# Point mutations in an antibody Fv modelled against archaeal Rpo11

The binder covered a patch of strands and loops on Rpo11, a subunit of the archaeal DNA-directed RNA polymerase. The patch consisted of a hairpin near the N-terminus, a neighbouring strand and the loop leading from that strand into a helix. It offered charged side chains, exposed backbone and a few hydrophobic groups.

Target sequence: MPVKVLARDANELRVRFIGESHTSLQILRERLNSDKGVDYANYFPGHPDLDEPEFFIRTKGKNDPAKILKKLIGDIQGDFSGIKL

Starting Fv: VH: EVQLLESGGGLVQPGGSLRLSCAASGFTFSTYRMSWVRQAPGKGLEWVSSISDDGDDTYYADSVKGRFTISRDNSKNTLYLQMNSLRAEDTAVYYCARRPPFFDLSPKSGYVWGQGTTVTVSS VL: QAVLTQPASLSASPGASASLTCTLRSGFDVEEYLIYWYQQKPGSPPQYLLRYLSESLKQQGSGVPSRFSGSKDASANAGILLISGLQSEDEADYYCMIGLIDSEVFGGGTKLTVL

The predicted pose of the binder on its target:
């Protein structure tokens, strides 16, 4: 899942996902906002060019937004790889 | 007009205490992260402490951890710095600063510095 | 070593341009950081100039002339404050800053002399 860091400032992070589905991003948003270390997260559909969506994440305290994001992406990928045919 | 006015500086002996205040006006204080930044005589800028807009999260430079406490009263539009166990190396001009929101790029929401208040720690 | 490094001094002629650099230590990618810039004249508080990530994500401070602008040199891992059309009142100390998770980090400052 390619992720490009666009901006870092204190406990705030903006990233771009490359080639991800809207459904995958909705799941990620839901999990981010449920994380106790996250103050708020959303992806930005209002950009005039919506080819590649961007996420904004703001954390509480000293929580690293990049570390939380990496953990939750891994959890989502692990959930799908645990499904047996 | 956005203004930040610091007060509470003065001369104090090592081991003493001071409480700095910063009165804010001309903007919605409760929506801005705030910082204290100091400058020793003839030296550069050194970050001291920051506090989130609601006051729930506080951050300190290693050199002041355990001795300084940042706080705010959003109903009084005032930022505070309680300084305990003061040392000679704490001698500086202390500035109150307003941090801009990450996504608000309007010029009105920019970073703002106060006028500074002088703290001198000496026998 | 220092997270942000600035040259101690720089001289330039009136009407010329000056490029003030703010180099990030190895382990920090300048392309990922919003770089803040401040001007300080002797005996005065610092003044906010601008913050810069990219041409699409930047903020000019209120009342700051457009001849002040930000950029980056990725190959040098550095933020740049460009001052064009230098005037005598641009003689000052200039500081850069970045926000980290639990701190703010200032560069050591550059004294700009306009001769």
């Amino acid at each position: 899942m390619p992720v490009k860091v666009l901006a870092r400032d204190a406990n705030e992070l903006r990233v771009r996902f490359i080639g991800e589905s809207h459904t995958s991003l909705q799941i990620l948003r839901e999990r981010l906002n449920s994380d106790k270390g996250v103050d708020y997260a959303n992806y930005f559909p209002g950009h005039p060019d919506l080819d590649e969506p961007e996420f904004f994440i703001r954390t509480k305290g000293k929580n690293d937004p990049a570390k939380i994001l990496k953990k939750l992406i891994g959890d989502i990928q692990g959930d799908f790889s645990g499904i047996k045919l | 007009e956005v203004q930040l006015l610091e007060s509470g500086g003065g001369l104090v002996q090592p081991g003493g205490s001071l409480r700095l205040s910063c009165a804010a006006s001309g903007f919605t204080f409760s929506t801005y992260r705030m910082s204290w930044v100091r400058q020793a005589p003839g030296k550069g800028l050194e970050w001291v402490s920051s506090i989130s807009d609601d006051g729930d999260d506080t951050y300190y430079a290693d050199s002041v951890k355990g001795r300084f406490t940042i706080s705010r009263d959003n109903s009084k539009n005032t930022l505070y710095l309680q300084m305990n166990s003061l040392r000679a190396e704490d001698t500086a001009v202390y500035y109150c600063a307003r941090r801009p929101p990450f996504f608000d790029l309007s010029p009105k929401s920019g970073y703002v510095w106060g006028q500074g208040t002088t703290v001198t720690v000496s026998s | 070593q220092a997270v942000l490094t600035q040259p101690a001094s720089l001289s330039a002629s009136p009407g010329a341009s000056a490029s003030l650099t703010c180099t990030l230590r190895s382990g920090f990618d300048v392309e990922e950081y919003l770089i803040y810039w401040y001007q300080q004249k002797p005996g005065s508080p610092p003044q906010y100039l601008l913050r810069y990530l990219s041409e699409s994500l930047k903020q000019q401070g209120s009342g700051v002339p457009s001849r002040f602008s930000g950029s980056k040199d990725a190959s040098a891992n550095a933020g740049i404050l460009l001052i064009s059309g230098l005037q005598s009142e641009d003689e000052a100390d200039y500081y850069c800053m970045i926000g980290l998770i639990d701190s703010e980090v200032f560069g050591g400052g550059t004294k700009l002399t306009v001769l």

Binder residues carry the prefix H: for the heavy chain or L: for the light chain and are numbered sequentially along each chain, not by an antibody scheme. Residues without a prefix belong to the target. All structures and effects described here were computed, and none was confirmed by experiment. Each mutant was made from the best design so far and compared with it.

Mutant 1 had histidine in place of L:Gly99, a CDR-L3 residue whose backbone was hydrogen-bonded to that of target Ala10. The mutation was predicted to be harmful and was dropped. The mutant could not be placed reliably on the target, leaving no contacts to interpret. A backbone approach this close may have left little room for a bulky ring.

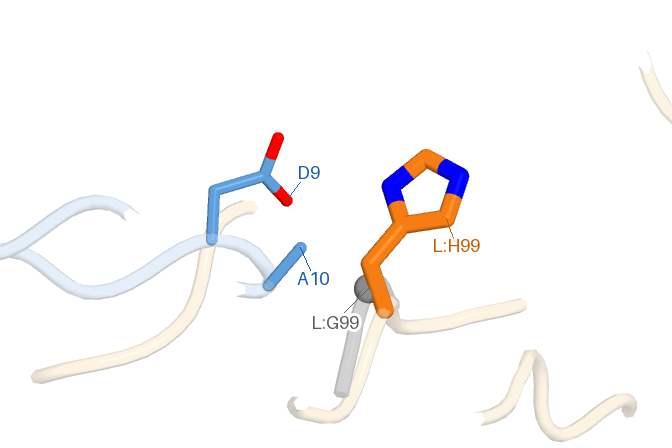
Histidine in place of L:Gly99 near Asp9 and Ala10, with the old residue in gray, the new side chain in orange and target residues in blue. These views use one predicted model apiece and draw its polar contacts as dashes; the discussion ignores those that don't recur across predictions.

Mutant 2 carried tryptophan in place of L:Tyr33, which lay against target Arg8 from CDR-L1. The predicted effect was neutral, and tyrosine stayed. Tryptophan also rested on Arg8, while H:Phe103 lost contact with Arg14. Either aromatic ring seemed an adequate surface for the arginine.

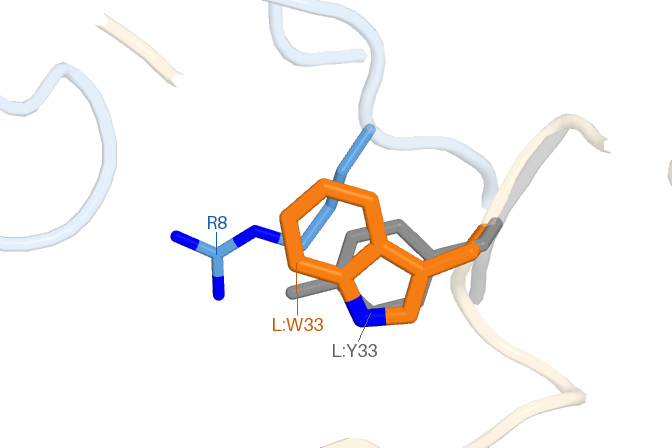
Tryptophan in place of L:Tyr33, beside target Arg8.

Mutant 3 put leucine in place of L:Ile101, a CDR-L3 residue touching target Lys62, Asp64 and Pro65. The modelled interaction was essentially unchanged, so the starting Fv remained the best design so far. Leucine kept Lys62 and Asp64 and exchanged Pro65 for Asn11 and Asn63. Elsewhere, H:Phe102 gained a backbone hydrogen bond to Glu12 and H:Phe103 left Arg14. This target loop apparently accepted either aliphatic shape.

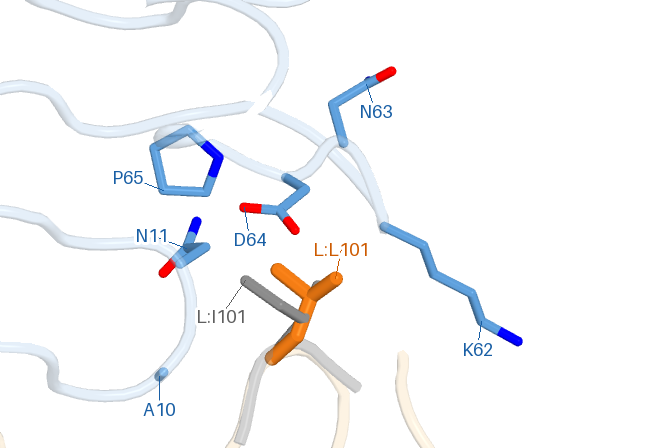
Leucine in place of L:Ile101, with target Asn11, Lys62, Asn63, Asp64 and Pro65.

Mutant 4 had methionine in place of H:Phe102 in CDR-H3, where the ring had contacted target Ala7, Asp9, Glu12, Arg14 and Phe56. The modelled interaction got stronger, and this became the best design so far. Methionine lay along Ala7, Arg8, Asp9 and Glu12 and made a backbone hydrogen bond to Glu12. It did not reach Arg14 or Phe56, and H:Phe103 also lost Arg14. A flexible chain may have fitted the hairpin better than a rigid ring. The hydrogen bond was probably not the whole explanation, since it had appeared in mutant 3 without benefit.

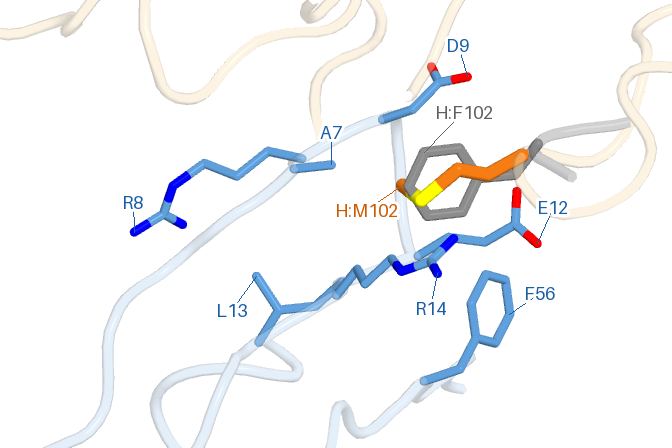
Methionine in place of H:Phe102, among target Ala7, Arg8, Asp9, Glu12, Arg14 and Phe56.

Mutant 5 had valine in place of the new H:Met102, which spanned target Ala7, Arg8, Asp9 and Glu12. The predicted effect was strongly negative, and methionine was retained. Valine kept Asp9, Glu12 and the backbone hydrogen bond but lost Ala7 and Arg8. H:Arg33 gained a hydrogen bond to Asn11, while L:Leu34 lost its packing against Asp9 and L:Ile101 left Pro65. A short, branched side chain probably could not cover the hairpin as the longer methionine and phenylalanine had.

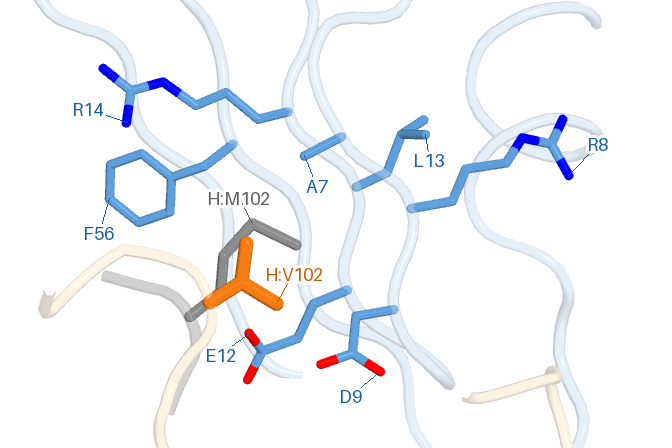
Valine in place of H:Met102, with target Ala7, Arg8, Asp9 and Glu12.

Mutant 6 carried methionine in place of H:Asp57, a CDR-H2 residue that sat against target Gly61 and hydrogen-bonded to its backbone. This was predicted to be very harmful and was not kept. No dependable arrangement of the complex emerged. A carboxylate is a good acceptor for an exposed backbone amide, and the largely nonpolar methionine presumably could not take over that role.

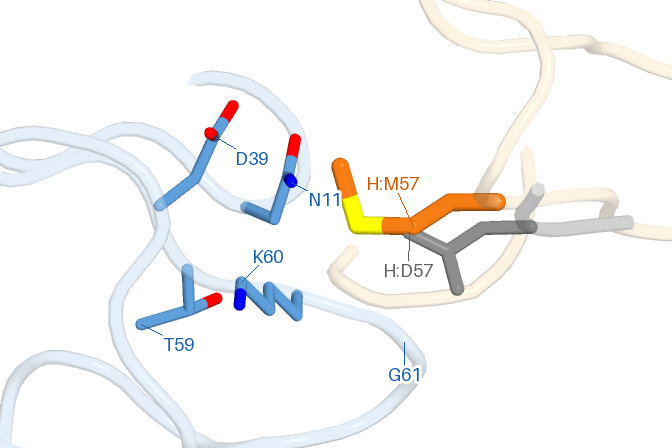
Methionine in place of H:Asp57, near target Asn11, Thr59, Lys60 and Gly61.

Mutant 7 put asparagine in place of L:Leu34 in CDR-L1. The leucine had touched target Asp9 and shared a backbone-to-backbone hydrogen bond with Arg8. The modelled interaction got weaker, so leucine stayed. Asparagine hydrogen-bonded to Asp9, but the bond to Arg8 disappeared, as did a contact between L:Leu53 and Leu6. The new polar contact apparently did not make up for the disturbed pairing along the strand.

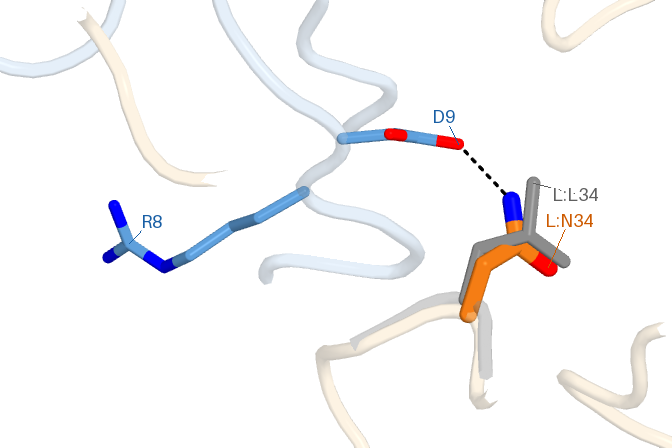
Asparagine in place of L:Leu34, beside target Arg8 and Asp9.

Mutant 8 had aspartate in place of H:Arg99, the CDR-H3 residue that formed a salt bridge with target Asp9. The predicted effect was negative, and the mutation was discarded. Aspartate made no consistent contact with the target, although H:Tyr59 gained a hydrogen bond to Asn11. Loss of the salt bridge was the likely cause, perhaps compounded by repulsion between the two carboxylates.

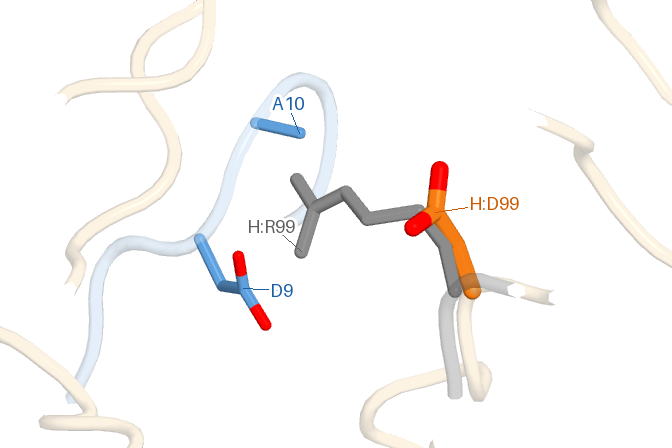
Aspartate in place of H:Arg99, with target Asp9 and Ala10.

Mutant 9 carried tryptophan in place of L:Glu32. This CDR-L1 glutamate had packed against target Val5 and Arg8, holding the arginine through both a salt bridge and a backbone hydrogen bond. The mutation was predicted to be harmful, and glutamate was kept. Tryptophan preserved the Val5 contact and the backbone bond but lost the salt bridge and packing with Arg8. L:Leu34 also lost its bond to Arg8, L:Leu53 left Leu6, and L:Ile101 left Pro65. Both the missing charge and the added bulk may have loosened the light chain's fit.

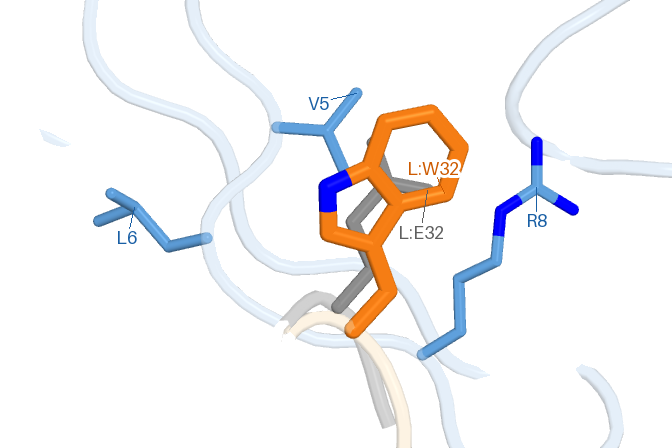
Tryptophan in place of L:Glu32, near target Val5, Leu6 and Arg8.

Mutant 10 had asparagine in place of L:Leu53, a CDR-L2 residue then resting on target Leu6 and Ala7. The modelled interaction got much stronger, and this mutant, which also carried H:Met102, became the best design so far. Asparagine stayed against Ala7 and hydrogen-bonded to the backbone of Leu6. H:Met102 lost Arg8 and L:Ile101 lost Pro65. The amide probably satisfied an exposed backbone group on the strand, which a leucine side chain could only cover.

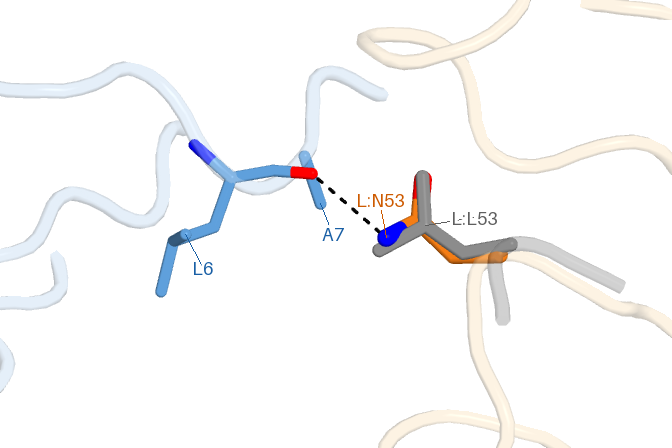
Asparagine in place of L:Leu53, beside target Leu6 and Ala7.

Mutant 11 put lysine in place of H:Pro101, which only grazed target Glu12 from CDR-H3. The predicted effect was negative, so proline remained. Lysine made equally little contact with Glu12 despite its opposite charge, and neighbouring H:Met102 regained Arg8 while losing a contact with Leu13. These contacts did not readily explain the result. Proline may have helped hold the loop in shape.

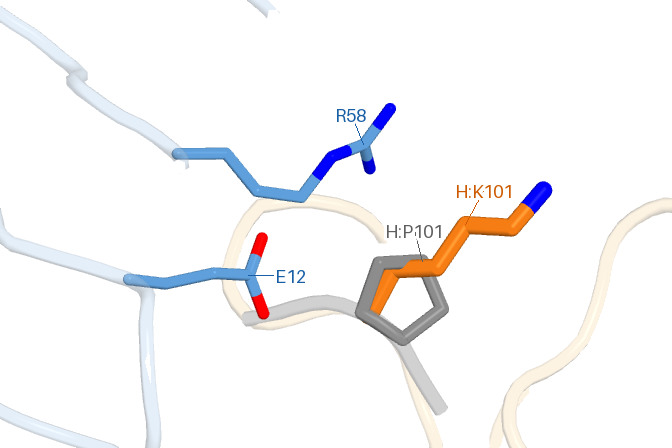
Lysine in place of H:Pro101, with target Glu12 and Arg58.

Mutant 12 had lysine in place of H:Phe103, a CDR-H3 residue by then in only marginal contact with target Glu12, Phe56 and Arg58. The mutation was predicted to be harmless but brought no gain and was not adopted. Lysine lay against Tyr40 and Phe56, and H:Met102 picked up Arg8 and Phe56. The added contacts may have been offset by the cost of confining a long, charged side chain near Arg58.

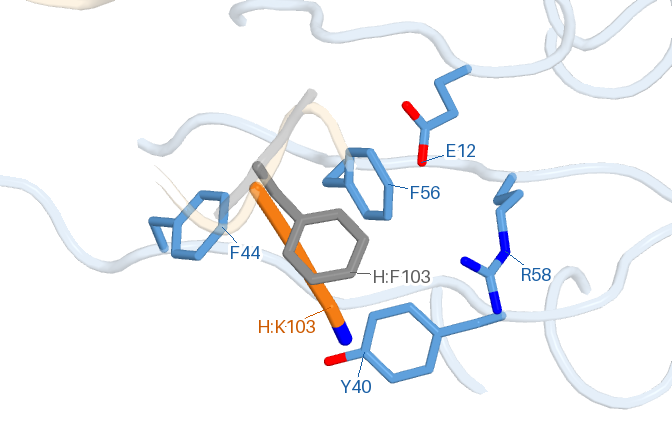
Lysine in place of H:Phe103, among target Glu12, Tyr40, Phe44, Phe56 and Arg58.

Mutant 13 carried glutamine in place of L:Asp102, which touched target Lys62 from CDR-L3. The modelled interaction stayed about the same, and aspartate was retained. Glutamine made the same contact, suggesting that a negative charge mattered little here even beside a lysine.

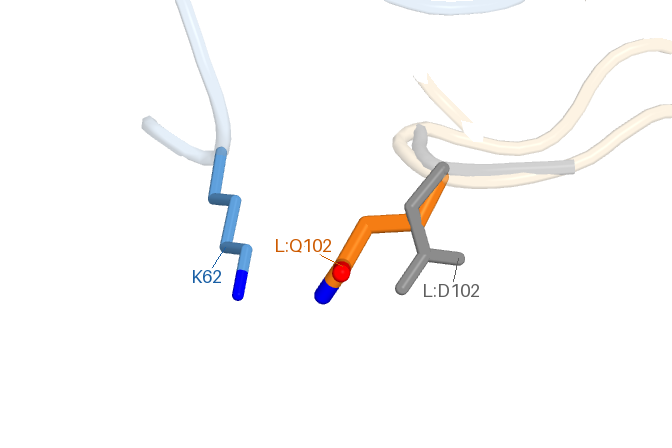
Glutamine in place of L:Asp102, next to target Lys62.

Mutant 14 put threonine in place of H:Phe103, whose ring still only brushed target Glu12, Phe56 and Arg58. This was predicted to be helpful and was carried forward. Threonine settled against Phe56, while H:Met102 gained Arg8 and Phe56 and gave up Leu13. Lysine had given the methionine the same new contacts without benefit, so those alone did not account for the improvement. A small, uncharged residue may simply have fitted more easily beside Phe56.

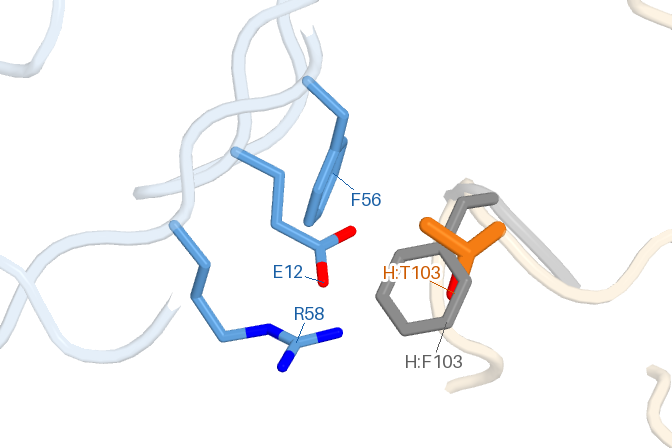
Threonine in place of H:Phe103, with target Glu12, Phe56 and Arg58.

Mutant 15 had isoleucine in place of L:Leu100, a CDR-L3 residue in faint contact with target Ala10. The predicted effect was neutral, and leucine stayed. Isoleucine was just as peripheral, which probably explained why the change in branching made little difference.

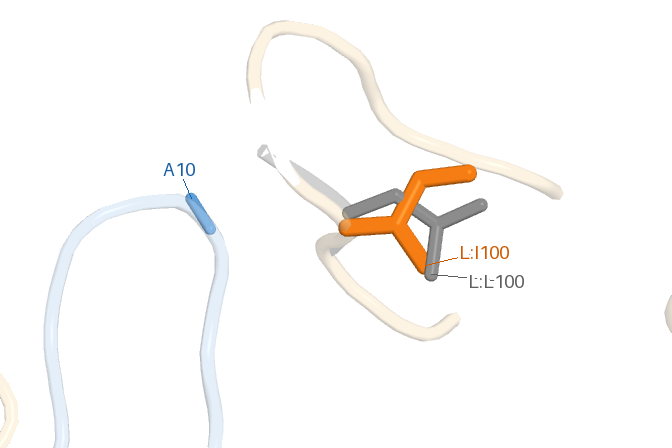
Isoleucine in place of L:Leu100, near target Ala10.

The best design overall was mutant 14, which combined methionine in place of H:Phe102, threonine in place of H:Phe103 and asparagine in place of L:Leu53. Its modelled interaction was much stronger than that of the starting Fv, and its interface was predicted with confidence.

Final Fv: VH: EVQLLESGGGLVQPGGSLRLSCAASGFTFSTYRMSWVRQAPGKGLEWVSSISDDGDDTYYADSVKGRFTISRDNSKNTLYLQMNSLRAEDTAVYYCARRPPMTDLSPKSGYVWGQGTTVTVSS VL: QAVLTQPASLSASPGASASLTCTLRSGFDVEEYLIYWYQQKPGSPPQYLLRYNSESLKQQGSGVPSRFSGSKDASANAGILLISGLQSEDEADYYCMIGLIDSEVFGGGTKLTVL

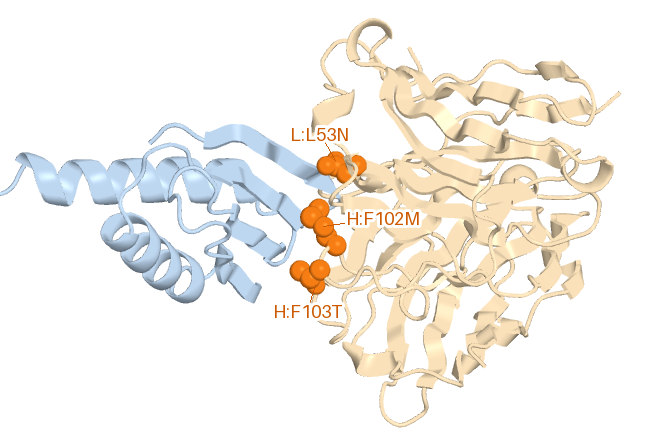
The whole final complex, with the target in pale blue, the binder in pale orange and the side chains of H:Met102, H:Thr103 and L:Asn53 as orange spheres.

Taken together, the predictions favored a binder that hydrogen-bonded to the target's exposed backbone. Asparagine at L:53 met Leu6, aspartate at H:57 met Gly61, and the backbones of L:Glu32, L:Leu34 and L:Gly99 paired with Arg8 and Ala10. They also favored complementary charges at the hairpin, with glutamate at L:32 for Arg8 and arginine at H:99 for Asp9. CDR-H3 did best with proline at H:101, a long, flexible hydrophobic side chain at H:102 and a small, uncharged one at H:103. H:Tyr59 and L:Tyr36 hydrogen-bonded to Gly61 and Asp9, respectively, but were never varied.

Conservative mutations at L:33, L:100, L:101 and L:102 made little predicted difference. The predictions argued against adding bulk at L:99, shortening H:102 to valine, replacing the proline at H:101 with lysine, or giving up the charged side chains at L:32, H:57 and H:99. They also disfavored gaining a side-chain hydrogen bond at the expense of backbone pairing, as asparagine did at L:34.